Fitting a minibinder to a bacterial isomerase

Let me begin with a tryptophan. It sits in a helix of our target, beside a run of largely hydrophobic strand residues, and offers a broad ring for a partner to lean on. The target is 1-(5-phosphoribosyl)-5-[(5-phosphoribosylamino)methylideneamino] imidazole-4-carboxamide isomerase from Pseudomonadota, an enzyme of histidine biosynthesis.

Here is the target sequence: MQLAALFDQGISMLIIPAIDLKDGACVRLRQGRMEDSTVFSDDPVAMAAKWVDGGCRRLHLVDLNGAFEGQPVNGDVVTAIARRYPNLPIQIGGGIRSLETIEHYVKAGVSYVIIGTKAVKEPEFVAEACRAFPGKVIVGLDAKDGFVATDGWAEVSSVQVIDLAKRFEADGVSAIVYTDIAKDGMMQGCNIPFTAARRLRGSR

And here is our starting binder, 79 residues long: RKLVEVANFYVEDDGGPYSFQVMLEVDTDDEDEVDEAFELFKELKKEVKEAEKKGLSLSAILDIIKNSPLAKLAEERRR

The two are predicted to dock like this:
Amino acid sequence: MQLAALFDQGISMLIIPAIDLKDGACVRLRQGRMEDSTVFSDDPVAMAAKWVDGGCRRLHLVDLNGAFEGQPVNGDVVTAIARRYPNLPIQIGGGIRSLETIEHYVKAGVSYVIIGTKAVKEPEFVAEACRAFPGKVIVGLDAKDGFVATDGWAEVSSVQVIDLAKRFEADGVSAIVYTDIAKDGMMQGCNIPFTAARRLRGSR
Amino acid sequence: RKLVEVANFYVEDDGGPYSFQVMLEVDTDDEDEVDEAFELFKELKKEVKEAEKKGLSLSAILDIIKNSPLAKLAEERRR
């Protein structure tokens, strides 16, 4: 398969391969459940090399252990990939709950950090992160029917995703990653970000 | 203008499982541009899901995305 032609997109549209990391391996979670994972490679650096050789223009990494523990667990794998490919923009999520963690990843050559749980629980942290690391912050929001979800989707809050997204846009985040958990654990798509919620006001 | 995730896809073929995101640069203050992108994303999502059910390869699914109306909108808005 000739991957290079498939990733040759303009800057207006970007196709970003993803690698989910658990215990140092590339995995797939069934329905987002840590206990229901399938290992499909035990060499994440080699998996990243496959995407780089295929011409990817950005790589999305998720530290699944870190997301659960609230601090990096697969950080050595992330920094190894960043060090191996210093010109590849990398975005990393999972366990991003302090400025020290963000600084560590940025110094290792990671281009973006994705703040998920902490963005919902302590939104002021996002503003602080954007001030300290302008251009480096992405927020990941999980939602059900336009309302923000937390704690592995066990709890849906009364906070509307559009209100939270407007705040983060004003804080200067570089992007918002939006996941629709009402799609039952298939990794097939997402709701359109906060501006789609504005459309629901006017045309649903 | 900001990059906004408009699609997240999972595809499996003989080469193994693949996960990827599609991000689109839109003017978040332009409600018409965002609404159009949203509708085109919904159509693309349906096409990709049907293609996966039919067992199309990763390269075939990426071709669908690359040649979609959503991709054309993104290209027109680059300039």

Every structure and binding effect I describe is computed, and none is measured. That tryptophan is the target's W51. The binder's second strand runs past it and pairs, backbone to backbone, with the target's S12, L14, I16 and A18. A script picks the mutations, all in the binder, and each mutant is built from and compared with the best design so far, which I call the reference.

1. We start with F20→Y, L58→I and L62→Y, and against the reference this mutant loses on predicted affinity. Originally, F20 in the second strand and L62 in the second helix both rest against the target's I15, while L58 meets its M1 and W51. The mutant cannot be placed reliably, so I have no new contacts to compare. Added hydroxyls and bulk may suit this greasy patch poorly.

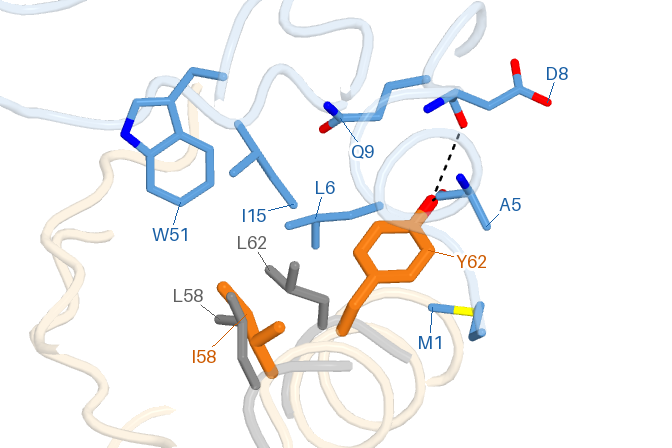
L62→Y and L58→I near the target's M1, L6, I15 and W51, with old side chains gray, new ones orange and target residues blue. Throughout, dashed lines are the polar contacts of just the one model drawn; the text follows the consensus of the predictions, so the two can differ.

2. For the binder carrying E5→G, modelled association is strongly favored over the reference. The glutamate, in the first strand, lay against the target's C190; glycine makes no lasting contact. The binder resettles, with its R1 forming a salt bridge to the target's E169, and its M23 and I65 reaching the target's L14 and M13. Perhaps a charged side chain here obstructed a closer fit. This becomes the reference.

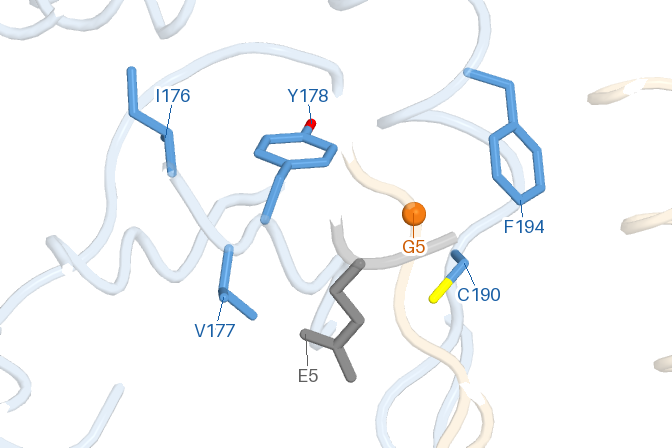
E5→G beside the target's V177, Y178 and C190.

3. According to the structural model, N8→E, Y18→I and F38→L together decrease binding. In the first strand, E8 brings a negative charge near the target's D20. In the second, I18 keeps the contact with the target's W51 but cannot hydrogen bond to its K50 as tyrosine did. Helical position 38 has no firm contact either way. Repulsion and the lost bond are both plausible causes.

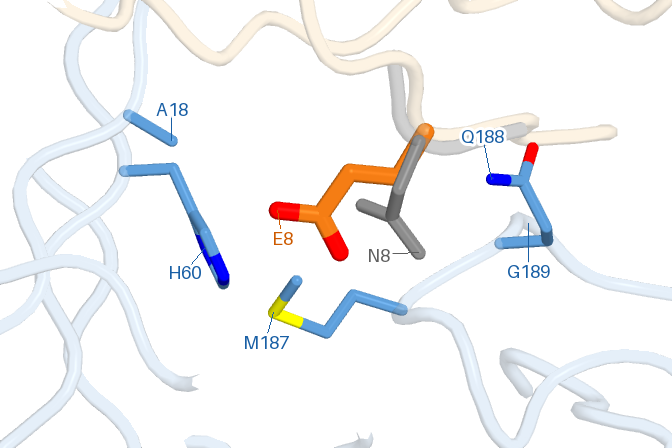
N8→E near the target's H60, M187 and Q188.

4. In the P17→Y mutant, the predicted interaction is weakened. Proline, in the second strand, touches the target's F40, and tyrosine reaches both F40 and R28. But the binder moves, losing the R1 salt bridge and the backbone bond from its E25 to the target's S12. The local gain seems to be paid for elsewhere.

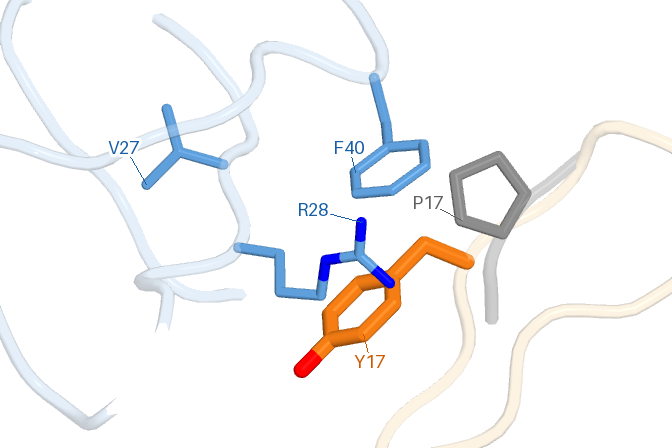
P17→Y with the target's R28 and F40.

5. Against the reference, T28→D roughly ties on computed affinity. This loop threonine has no regular partner, and aspartate gains a hydrogen bond involving the backbone with the target's R201. A bond in a loop may do little more than replace one to water. We keep threonine.

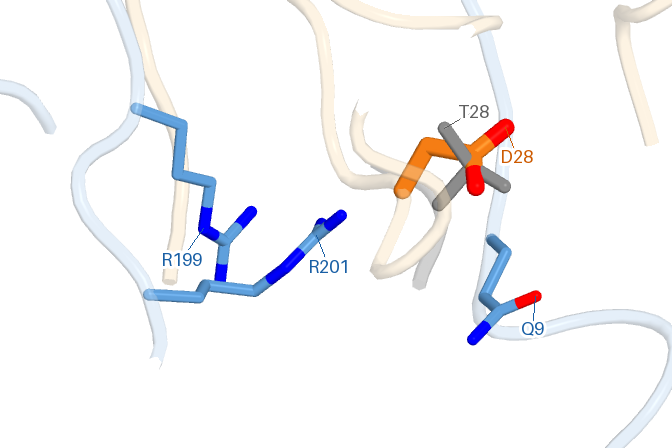
T28→D near the target's Q9, R199 and R201.

6. With Y18→H, association is predicted to be favored over the reference. Like tyrosine, histidine lies against the target's W51 and hydrogen bonds to its K50, though it no longer nestles against that lysine, and the binder's G15 loses its bond there too. A smaller polar ring may simply sit more comfortably, which would also fit isoleucine's showing earlier. H18 goes into the reference.

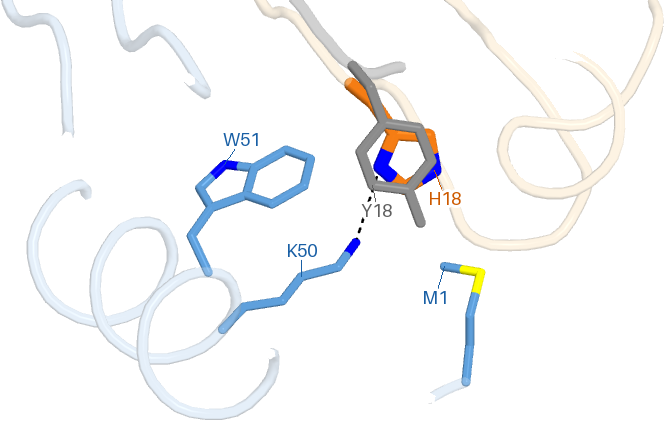
Y18→H beside the target's K50 and W51.

7. In the model, P17→R decreases binding. Arginine only grazes the target's F40, where proline sat snugly, and the binder's V6 comes away from the target's V177. A flexible, charged chain is probably a poor substitute against that aromatic ring.

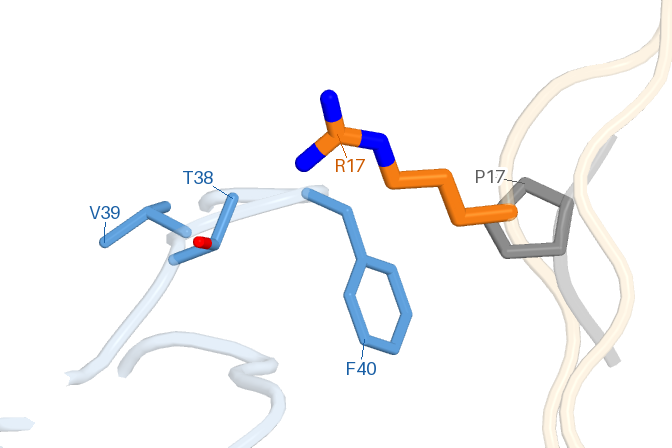
P17→R near the target's T38, V39 and F40.

8. In the K45→R mutant, the computed interaction is essentially preserved. Lysine, in the first helix, just brushes the target's I192, and arginine leans on it more fully. The charge is the same, and the extra contact apparently adds little. Lysine stays.

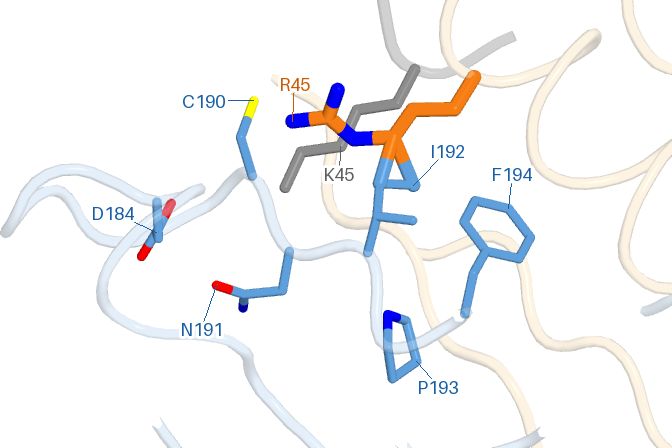
K45→R beside the target's N191, I192 and P193.

9. D29→E comes out about level with the reference on predicted affinity. The loop aspartate holds nothing on the target, and the slightly longer glutamate just reaches the target's Q9. So marginal a touch gives us no reason to switch.

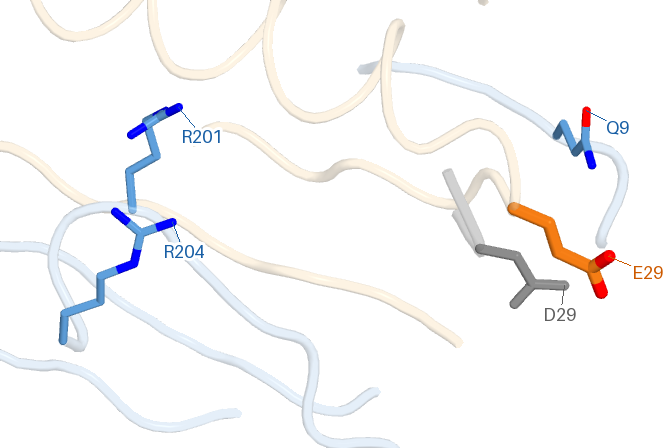
D29→E near the target's Q9, R201 and R204.

10. For the binder carrying L24→V, modelled association is strongly disfavored. Leucine, in the pairing strand, only skims the target's S12, whereas valine contacts its M13, and the binder's D27 gains the target's G10. These contacts do not explain the loss. Leucine may help support the binder's own fold, but that is a guess.

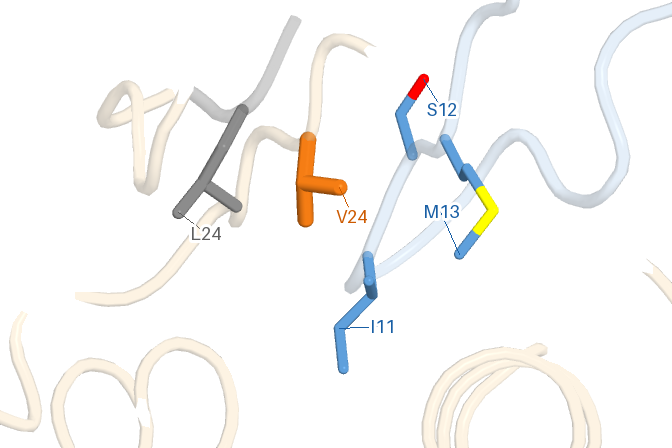
L24→V with the target's I11, S12 and M13.

11. The model has G5→F, A74→Q and R79→W together decreasing binding. F5 makes a glancing contact with the target's A197, and position 79, at the tail, stays unengaged. In the third helix, Q74 keeps alanine's contact with the target's S12 and adds a hydrogen bond to its M13 backbone. Restoring bulk at position 5 is a suspect, given the glutamate result, but is not isolated here.

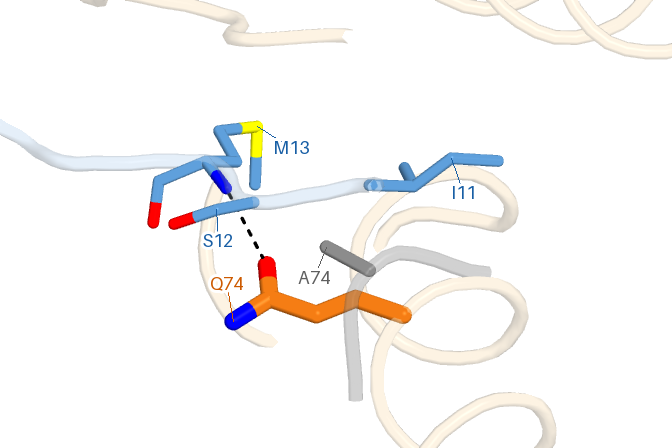
A74→Q near the target's I11, S12 and M13, with the old binder superimposed on the new pose.

12. With F20→S, the predicted interaction is greatly weakened. Phenylalanine covers the target's I15, while serine has only faint contact along the target's strand from I15 to A18. Next door, the binder's S19 loses its side contact with the target's A18. I infer that this spot needs a large nonpolar group, consistent with the poor showing of the mutant containing the more polar tyrosine.

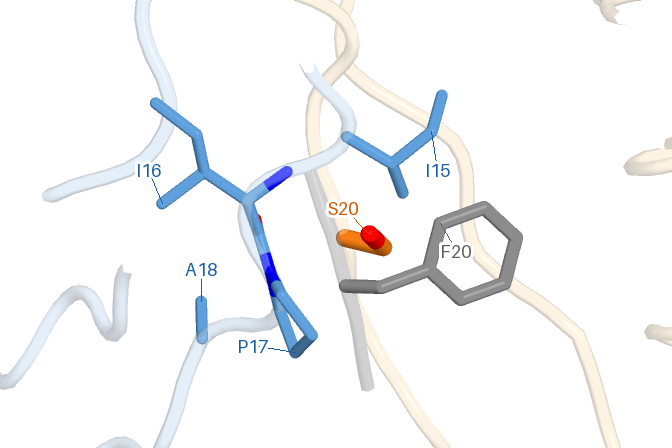
F20→S along the target's I15, I16, P17 and A18.

13. Against the reference, the combination of M23→I, T28→S and F41→A loses heavily on computed affinity. I23 keeps the backbone bond to the target's L14 and the contact with its I16, but loses methionine's side-chain contact with L14. S28 grazes the target's Q9. Position 41, in the first helix, grips the target in neither form, though removing its ring could hollow out the binder. We cannot separate these effects.

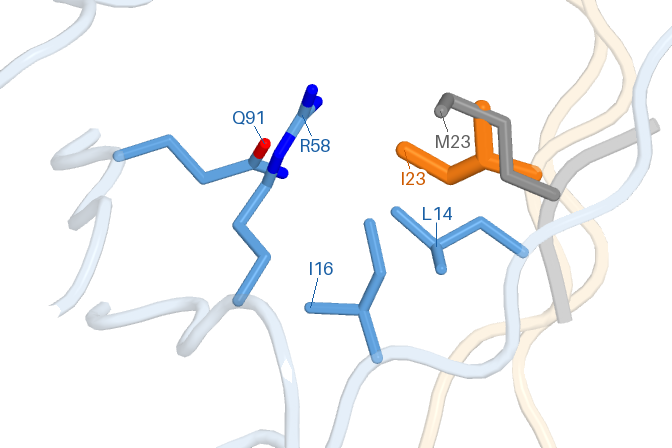
M23→I beside the target's L14 and I16.

14. For M23→Y with F41→I and R77→S, predicted association is strongly disfavored. Tyrosine also keeps the backbone bond and the target's I16 while giving up side-chain contact with its L14. I41 lightly touches the target's N191, and S77, in the third helix, its G10 and I11; neither had a stable partner before. Methionine's flexibility may let it cover both hydrophobic residues, although both replacements arrive with other mutations.

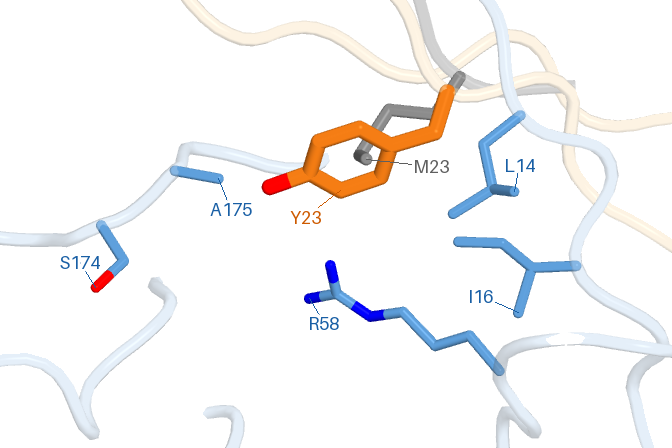
M23→Y beside the target's L14, I16 and R58.

15. According to the structural model, Y10→E, P17→Y and F41→M together increase binding. In the first strand, tyrosine lay against the target's R28, and glutamate now makes a salt bridge with it. Y17 spans the target's R28 and F40, while M41 has no consistent target contact. The binder's L3 and A71 also gain the target's A196 and M13. Remember that P17→Y alone lost, on an earlier reference. The ring may work better once position 10 is smaller and acidic, but no single mutation can claim the credit. We carry all three forward.

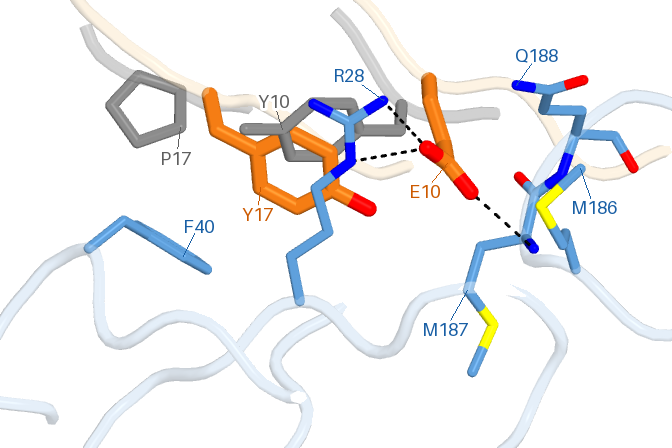
Y10→E and P17→Y around the target's R28 and F40.

16. In the A37→Y mutant, the modelled interaction is much weakened. Alanine, in the first helix, is just within reach of the target's I11, and tyrosine finds no lasting partner. The binder's L3, F38 and I65 lose the target's A196, I192 and M13, respectively. The large ring probably disturbs how the binder sits.

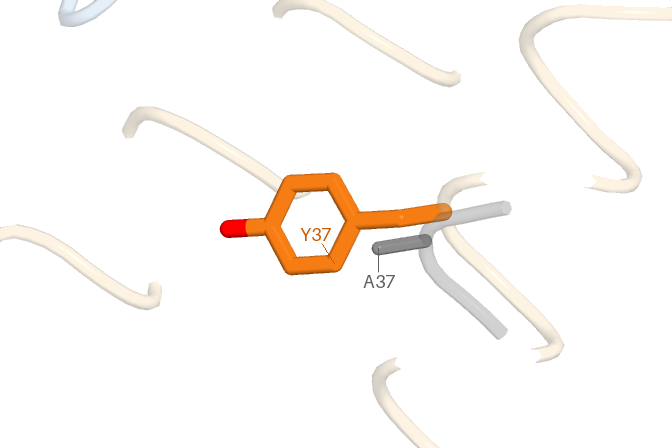
A37→Y with the old binder superimposed on the new pose and no target residue near enough to draw.

17. Against the reference, H18→L with D35→E and R77→Q loses by a wide margin on predicted affinity. Leucine still meets the target's W51, but E35, in the first helix, loses a slight contact with its R201. R77, which by now touches the target's I11 and pairs with its backbone, gives way to a glutamine that does neither. The binder's D27 also loses its backbone bond to the target's G10. That end of the interface seems to loosen, though any of the three could contribute.

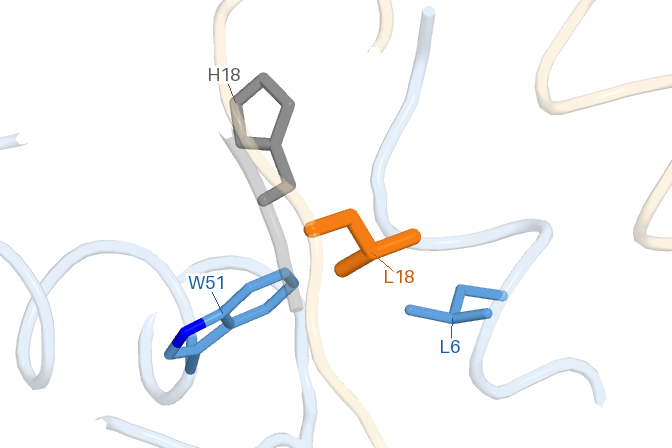
H18→L near the target's L6 and W51.

Our best design is therefore mutant 15, carrying E5→G, Y10→E, P17→Y, Y18→H and F41→M. It is predicted to bind far better than the start, with a confidently modelled interface.

Here is its sequence: RKLVGVANFEVEDDGGYHSFQVMLEVDTDDEDEVDEAFELMKELKKEVKEAEKKGLSLSAILDIIKNSPLAKLAEERRR

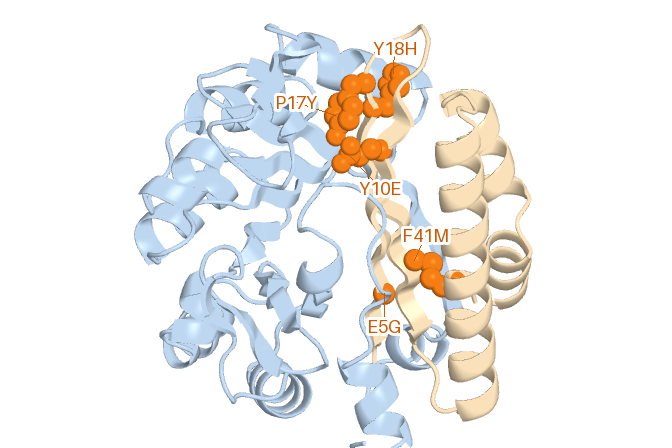
The whole final complex, target pale blue and binder pale orange, with side chains that differ from the start as orange spheres.

So what does this target want? The predictions favor a binder strand, from S19 to D27, paired with the target's backbone from A18 to G10. They favor hydrophobic cover along it: the binder's F20, L62 and I65 over the target's I15, V22 and L70 over its M13, and a flexible M23 over its L14 and I16. At the target's W51, a small polar ring at binder position 18 does best. The target's R28 is met by acidic E10 and E12, with Y17 favored only in combination.

They also favor glycine at binder position 5, leucine at 24 and alanine at 37. They argue against shrinking F20 or putting arginine at 17 and, less certainly, against replacing M23 or R77 or placing an acid near the target's D20. Small changes at binder positions 28, 29 and 45 are expected to buy little.